# Design review: a minibinder against Leptospirillum glutathione-specific gamma-glutamylcyclotransferase

An aspartate, set between a proline and a tyrosine in a surface loop, is the landmark of this site on the target, the glutathione-specific gamma-glutamylcyclotransferase of Leptospirillum. A second loop and one face of a helix make up most of the remaining surface offered to a 67-residue minibinder.

Target sequence: MAWIFTYNELMWDFPYAHQMRKKALLEEHHRSFNYLMTDRWGTPSTPSPGLGFETSGDCRGYAYLVPEEEEDDVLENLEKIHGEHFLLKESSIIVDNQSSEEAFFFLSNRSHPDYIGKLVPQEIVKIAQQGAGPCGTGTDWLIYLYEKFLEIGISDLATDAVMSALRWHGIGGDTGHAHGS

Starting design: MDDPDRWTFGDLLYRLARVGRRHGFSPEQLRRLRALFVAFRDAQDAGRDASAVRRAILEEFERAARR

Computed backbone of the complex, before any changes:
Amino acid sequence: MAWIFTYNELMWDFPYAHQMRKKALLEEHHRSFNYLMTDRWGTPSTPSPGLGFETSGDCRGYAYLVPEEEEDDVLENLEKIHGEHFLLKESSIIVDNQSSEEAFFFLSNRSHPDYIGKLVPQEIVKIAQQGAGPCGTGTDWLIYLYEKFLEIGISDLATDAVMSALRWHGIGGDTGHAHGS
Amino acid sequence: MDDPDRWTFGDLLYRLARVGRRHGFSPEQLRRLRALFVAFRDAQDAGRDASAVRRAILEEFERAARR
Repeated sequence: MAWIFTYNELMWDFPYAHQMRKKALLEEHHRSFNYLMTDRWGTPSTPSPGLGFETSGDCRGYAYLVPEEEEDDVLENLEKIHGEHFLLKESSIIVDNQSSEEAFFFLSNRSHPDYIGKLVPQEIVKIAQQGAGPCGTGTDWLIYLYEKFLEIGISDLATDAVMSALRWHGIGGDTGHAHGS
Repeated sequence: MDDPDRWTFGDLLYRLARVGRRHGFSPEQLRRLRALFVAFRDAQDAGRDASAVRRAILEEFERAARR
């Protein structure tokens, strides 16, 4: 049995067999738009800001419990999807505010050429406005992430800050939703 | 004042995205630019002067715009 902690699209689009999906807390880590995404909502010439992971802070996401017999295949596939932009790590998570479990997760690879580090939200928006790929524009991507985080009940400082900056430029659209807990 | 000698890493990334959107980059240009951006980041992280690397990046942007 292996827990896999997710903080990105895998939170709602986990394509592997699993026994459980639970809200979880991974301490000492946070989401960051810290690399250039050159596929999906970007290309090598028109990249978009990718959603990565950094040390410090705390991160609430979803953890998936994968059966032991599928564990190696799932991790291998996840490593392939994440590629060289990320490093597979292991740390303790708190599942459902109840139990401490060991979990795998993907940390941004600071040595990768596409790693861009910490940028302010306005800079992220400017890059996204130039980004374009087969799935859409960089701004489509930022809006997609924000809307999905709302749907699954995740509040995140990085995505909120970027959406606020996007609305300053008149692109964020009218979401119209009330902030609920 | 828009002084290129004072552009930050973020300013250069914005310019990369803008030039890429308007003019595109060849695979060779992308390889060179990625190496230059890594060199710029590494110089800043080490406290070294990055001015020569910044100028090389700007020259690559100009080459892309003239193609």

All structures and outcomes here are computed predictions, and none has been confirmed by experiment.

At the start, the binder's first helix lays Phe9, Leu13 and Ala17 along the target's hydrophobic Ile116, Leu119 and Ile127, while binder Tyr14, Arg18 and Arg21 cover target Lys126, Gln130 and Thr46. Binder Phe25, in the connecting loop, meets target Ser45. From the second helix, binder Arg34 and Arg41 reach the target loop that carries the landmark aspartate, Asp114. Each trial is built on and compared with the reference, meaning the best design so far.

## The first helix and the connecting loop

Trial 1. Were the binder to take on p.Gly10Trp/p.Phe25Ser, the predicted result would be a large loss of binding. In the reference, binder Gly10 grazes target Leu119 and Glu123, and binder Phe25 rests against target Ser45, with a backbone hydrogen bond to it. The variant cannot be placed reliably, so its contacts are unknown. Tryptophan may crowd the spot where the chains come close, or serine may give up useful surface in the loop. Neither substitution is kept.

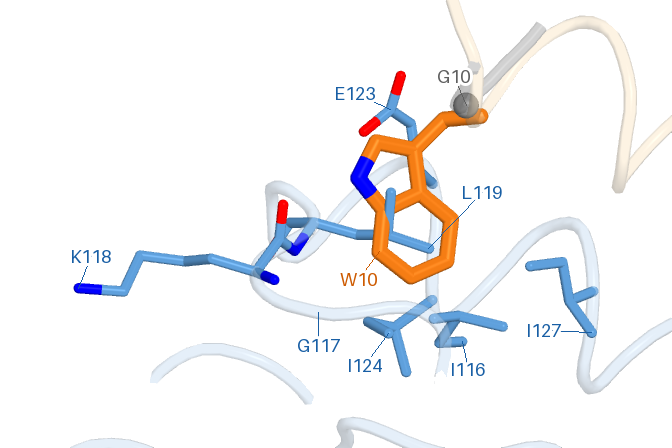
Binder p.Gly10Trp is overlaid on the reference pose, with the old residue gray, the new side chain orange and target residues, including Leu119, Glu123 and Ile127, blue. Throughout, dashed lines are the polar contacts of just the one model drawn; the discussion ignores those that don't recur across predictions.

Trial 2. Upon p.Phe25Tyr, the complex is predicted to form far more readily. Binder Tyr25 still lies against target Ser45, but the backbone hydrogen bond is gone, and binder Arg21 loses its contact with target Gln130. These changes do not explain the gain. One possibility is that a ring tipped with a hydroxyl suits this polar spot better than a wholly nonpolar one. The variant becomes the reference.

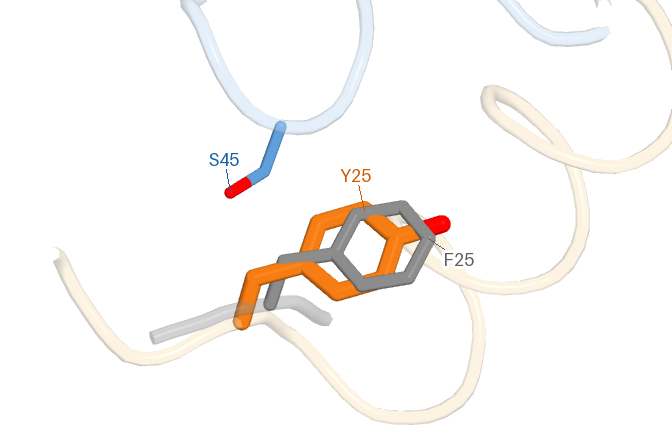
Binder p.Phe25Tyr is shown beside target Ser45.

## The second helix and the target's Asp114 loop

Trial 3. The substitution p.Arg41Leu is likely a major setback for predicted binding. Binder Arg41 hydrogen-bonds to the backbone of target His112 and Tyr115 and leans on Tyr115. With leucine, no dependable complex emerges. Arginine can donate hydrogen bonds to backbone carbonyls from a distance, and leucine lacks both the reach and the donors, which plausibly accounts for the loss. Arg41 stays.

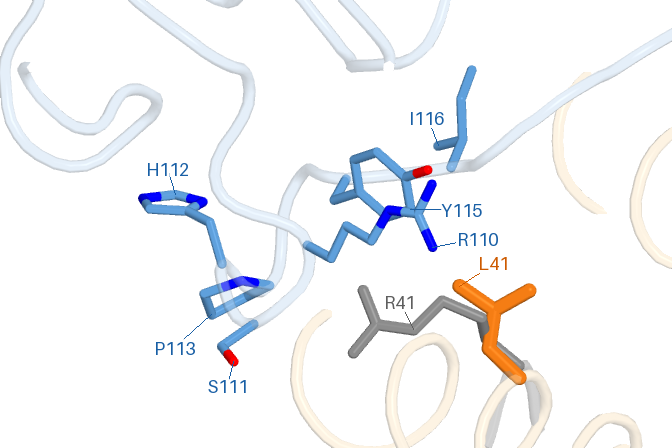
Binder p.Arg41Leu is overlaid on the reference pose near target His112, Pro113 and Tyr115.

Trial 4. In this model, p.Arg34Leu appears to leave the binder far worse at binding the target. Binder Arg34 lies along target Pro113 and forms a salt bridge with Asp114, whereas the variant's position on the target is uncertain. Leucine could in principle cover a proline ring, but it offers nothing to a carboxylate, so the missing charge pair is a reasonable suspect. The reference is unchanged.

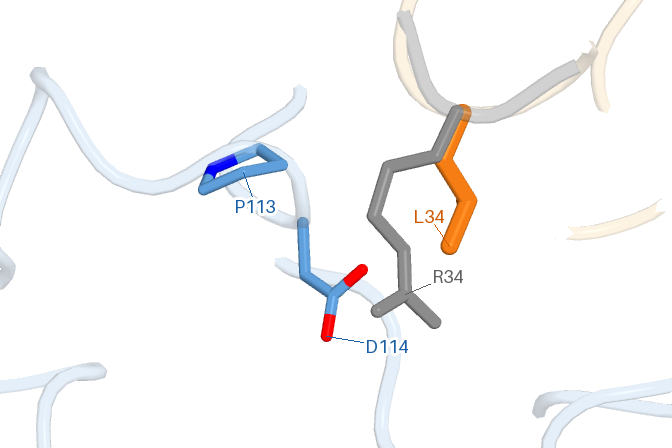
Binder p.Arg34Leu is overlaid on the reference pose beside target Pro113 and Asp114.

Trial 5. The computed annotation for p.Phe9Leu/p.Arg41Gln is strongly affinity-reducing. Binder Phe9, on the first helix, covers target Ile116 in the reference, while binder Arg41 holds the neighboring target backbone. The variant yields no trustworthy contacts. Glutamine can donate hydrogen bonds but is shorter than arginine and uncharged. The result fits a need for Arg41, although the smaller side chain at binder position 9 may also contribute. Both substitutions are dropped.

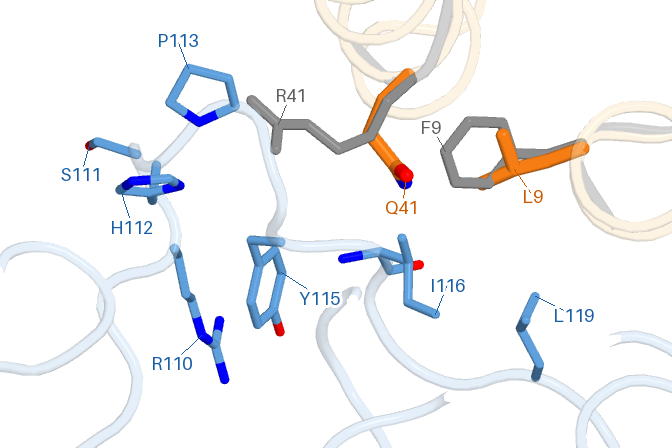
Binder p.Phe9Leu/p.Arg41Gln is overlaid on the reference pose near target His112, Tyr115, Ile116 and Leu119.

Trial 6. Were the binder to adopt p.Asp11Lys/p.Arg34Phe, a steep loss of binding would be expected. Binder Asp11, on the first helix, sits near the like charge of target Glu123, so lysine looks favorable on paper. Phenylalanine at binder position 34, however, cannot keep the salt bridge to target Asp114, and the variant finds no convincing placement. Losing the bridge could mask any benefit from Lys11, whose own effect remains unknown. Neither is carried forward.

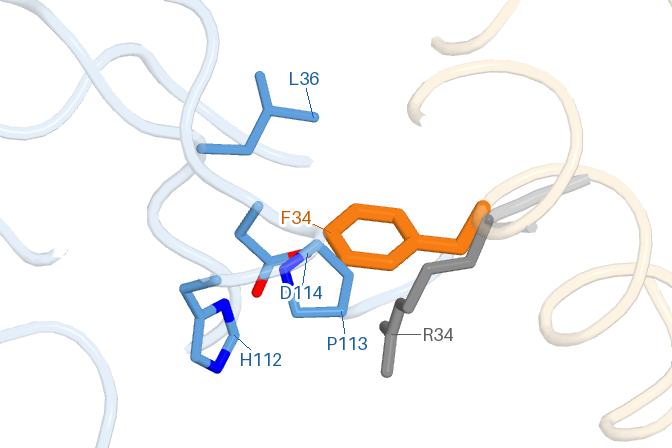
Binder p.Arg34Phe is overlaid on the reference pose among target Leu36, His112, Pro113 and Asp114.

Trial 7. Upon p.Arg34Gln, the modelled complex forms far less readily. The reference's contacts with target Pro113 and Asp114 again give way to an unresolved arrangement. Glutamine is polar and flexible, yet it fares poorly, as leucine does. This suggests that hydrogen bonding alone is insufficient opposite Asp114 and that the binder needs a positive charge there. The reference keeps Arg34.

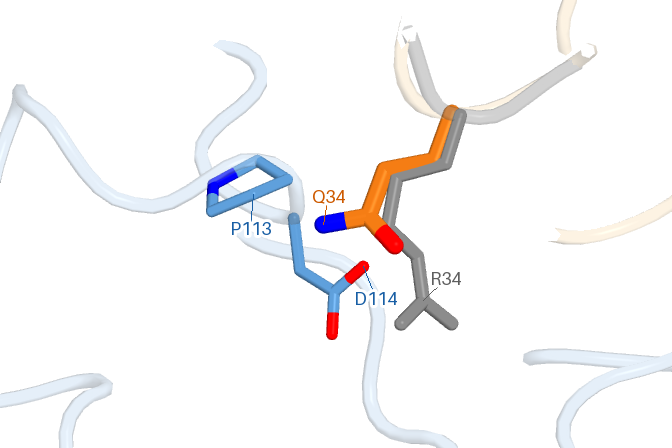
Binder p.Arg34Gln is overlaid on the reference pose next to target Pro113 and Asp114.

## The first helix along the target's helix

Trial 8. The pair p.Ala17Val/p.Arg18His is likely a large improvement in predicted binding. Binder Ala17 touches only target Gln130 in the reference, whereas Val17 also reaches Thr46 and Pro47, spanning the target's helix and adjacent loop. Binder His18 keeps arginine's contact with Gln130 and adds a hydrogen bond to it, and binder Arg21 regains its contact with the same residue. Better filling by valine and the new polar interaction are both plausible causes, and the trial cannot separate them. Both substitutions enter the reference.

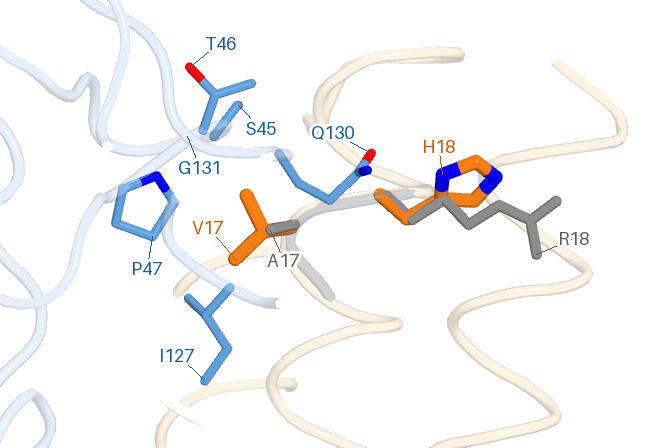
Binder p.Ala17Val/p.Arg18His is shown with target Thr46, Pro47, Ile127 and Gln130.

Trial 9. In this model, p.Gly10Ala/p.Tyr14Ile appears to leave the binder little better or worse at binding the target. Binder Ala10 settles against target Glu123, which glycine only brushes. Binder Ile14 retains tyrosine's contact with target Lys126 and exchanges Gln130 for Glu123, while binder His18 loses its hydrogen bond to Gln130. Gains and losses may cancel. A methyl group seems tolerable at position 10, at least alongside Ile14, but the reference stands.

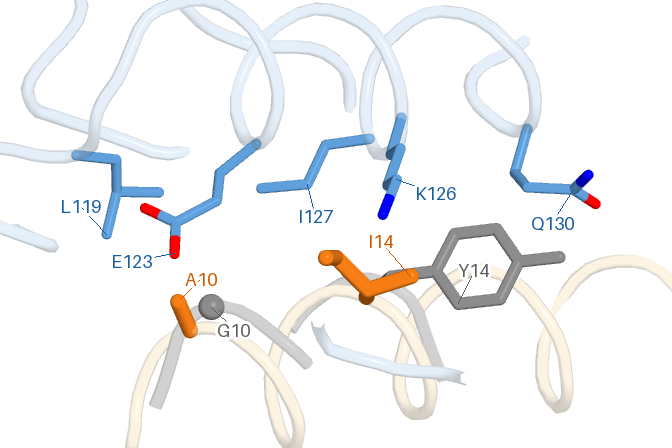
Binder p.Gly10Ala/p.Tyr14Ile is shown with target Leu119, Glu123, Lys126 and Gln130.

Trial 10. The predicted annotation for p.Leu16Ile is sharply affinity-reducing. Binder Leu16 makes only glancing contact with target Leu36 and Ser45, yet the isoleucine variant has no well-defined bound position. The contacts do not explain so large an effect. Branching closer to the backbone might disturb the first helix or its fit against the rest of the binder. Leu16 is retained.

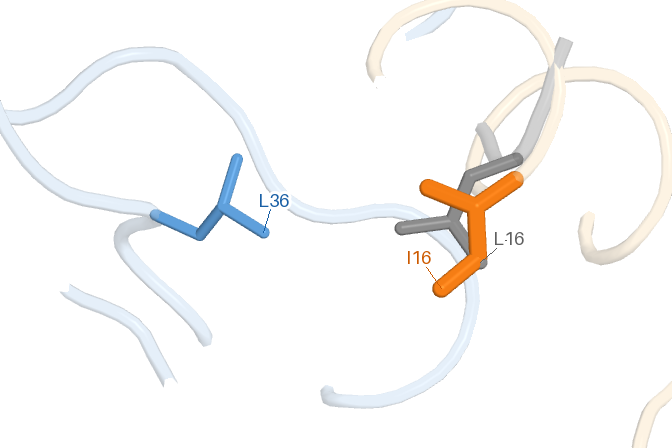
Binder p.Leu16Ile is overlaid on the reference pose near target Leu36.

Trial 11. Were the binder to carry p.Tyr14Phe/p.Tyr25Phe, the computed result would be much weaker binding. Binder Phe14 meets target Lys126 and Gln130 just as tyrosine does, and binder Phe25 stays against target Ser45 and recovers its backbone hydrogen bond. Nothing in these contacts accounts for the loss. The change at position 25 reverses the favorable substitution of trial 2, which could be explanation enough, though a cost from Phe14 is not excluded. The reference keeps both tyrosines.

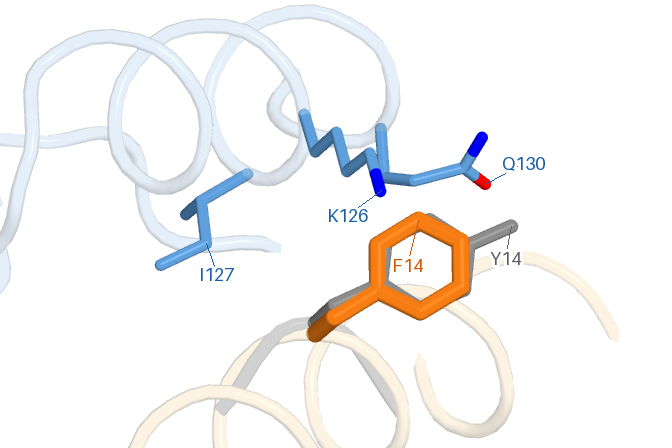
Binder p.Tyr14Phe is shown against target Lys126, Ile127 and Gln130.

Trial 12. Upon p.Gly10Tyr/p.His18Gln, the complex is expected to form much less readily. Binder Tyr10 presses on target Glu123 and Ile127, which glycine scarcely reaches, but binder Leu13 loses contact with target Leu119. Binder Gln18 only skims target Gln130, without histidine's hydrogen bond. A bulky residue at position 10 may prop the helices apart, in keeping with trial 1, but both trials include another substitution that could be responsible. The variant is set aside.

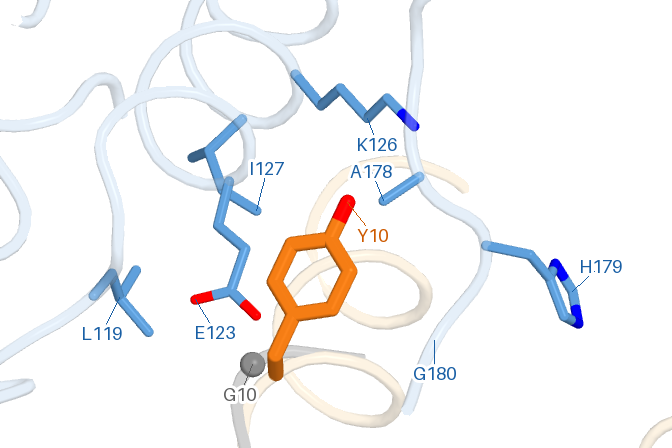
Binder p.Gly10Tyr is shown with target Leu119, Glu123, Lys126 and Ile127.

## Charged positions around the interface

Trial 13. The pair p.Met1Tyr/p.Arg21His is likely a severe setback for modelled binding. At the binder's N-terminus, Met1 lightly touches target Lys126, and Tyr1 makes no lasting contact. Binder Arg21 rests on target Gln130, whereas His21 rests on Thr46, and binder His18 also loses its close fit against Gln130. Thinner coverage of that glutamine may contribute, although the terminal substitution cannot be cleared. Neither is kept.

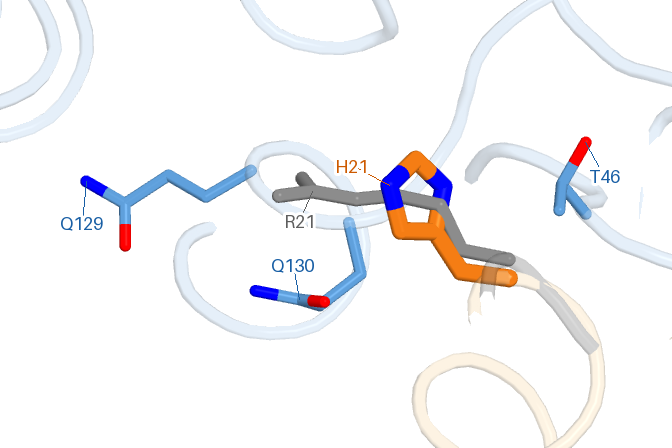
Binder p.Arg21His is shown with target Thr46, Gln129 and Gln130.

Trial 14. In this model, p.Asp11Asn/p.Arg21Leu appears to leave the binder much worse at binding the target. Binder Asp11 is only marginally in contact with target Glu123, while binder Arg21 lies against target Gln130. The variant's placement is too uncertain to assign contacts. Together with trial 13, this hints that position 21 favors a long, charged side chain in these polar surroundings, but neither trial isolates it. The reference holds.

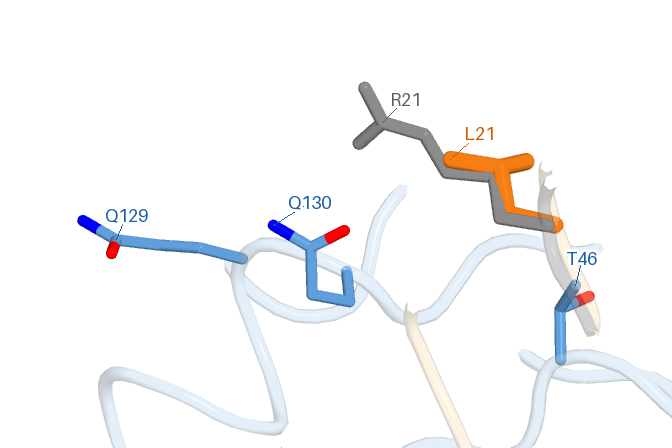
Binder p.Arg21Leu is overlaid on the reference pose near target Thr46, Gln129 and Gln130.

Trial 15. The computed annotation for p.Tyr14Ile/p.Arg34Lys is affinity-enhancing. Binder Ile14 again keeps target Lys126 and trades Gln130 for Glu123. Binder Lys34 preserves the salt bridge with target Asp114 while giving up arginine's hydrogen bond to the backbone of target Pro44. Elsewhere, binder Arg41 gains a hydrogen bond to the backbone of target His112, which the current reference lacks, and binder His18 loses both its hydrogen bond and its close contact with Gln130. Neither substitution can be credited alone, but the tolerance of lysine supports the inference that charge is what position 34 needs. Both are carried forward.

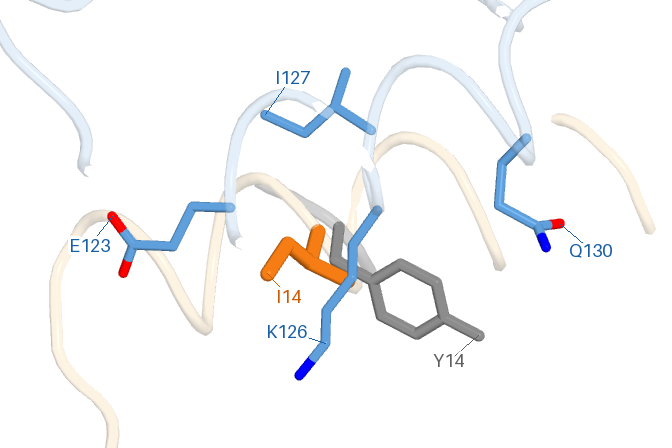
Binder p.Tyr14Ile is shown with target Glu123, Lys126, Ile127 and Gln130.

## The whole interface

The best design overall comes from trial 15 and carries p.Tyr14Ile/p.Ala17Val/p.Arg18His/p.Phe25Tyr/p.Arg34Lys. It is predicted to bind far better than the starting design, and its interface is modelled with confidence.

Final design: MDDPDRWTFGDLLIRLVHVGRRHGYSPEQLRRLKALFVAFRDAQDAGRDASAVRRAILEEFERAARR

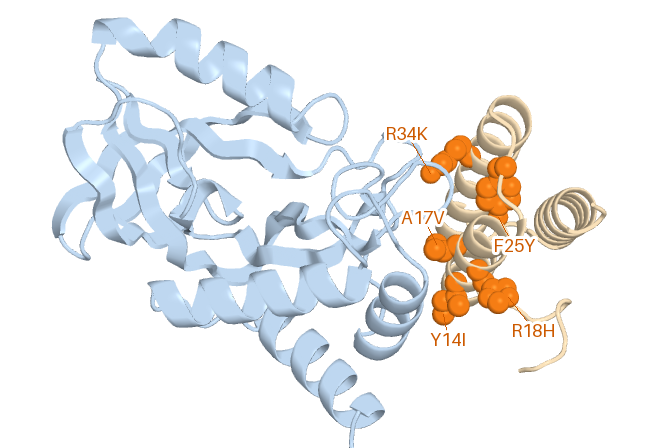
The final complex is shown with the target pale blue, the binder pale orange and the side chains that differ from the start as orange spheres.

At the target's Asp114 loop, the predictions favor a positive charge, lysine or arginine, at binder position 34, and arginine at position 41 to hydrogen-bond with the backbone of target His112 and Tyr115. Every variant with an uncharged residue at either position fares far worse. Binder Leu30 and Val38 cover target Pro44 and Pro113, though neither is varied.

Along the binder's first helix, the favored face is hydrophobic: Phe9 and Leu13 over the target's Ile116 and Leu119 patch, Ile14 against target Glu123 and Lys126, and Val17 among target Thr46, Pro47 and Gln130. Binder His18 arrives with Val17, but its hydrogen bond is absent from the best design and appears dispensable. In the connecting loop, tyrosine is clearly preferred to phenylalanine at position 25, beside target Ser45.

The predictions also argue against isoleucine in place of binder Leu16, despite that residue's slight contact with the target. More tentatively, because the evidence comes from paired substitutions, they favor keeping binder Arg21 and using glycine or alanine at position 10, avoiding a large aromatic ring there.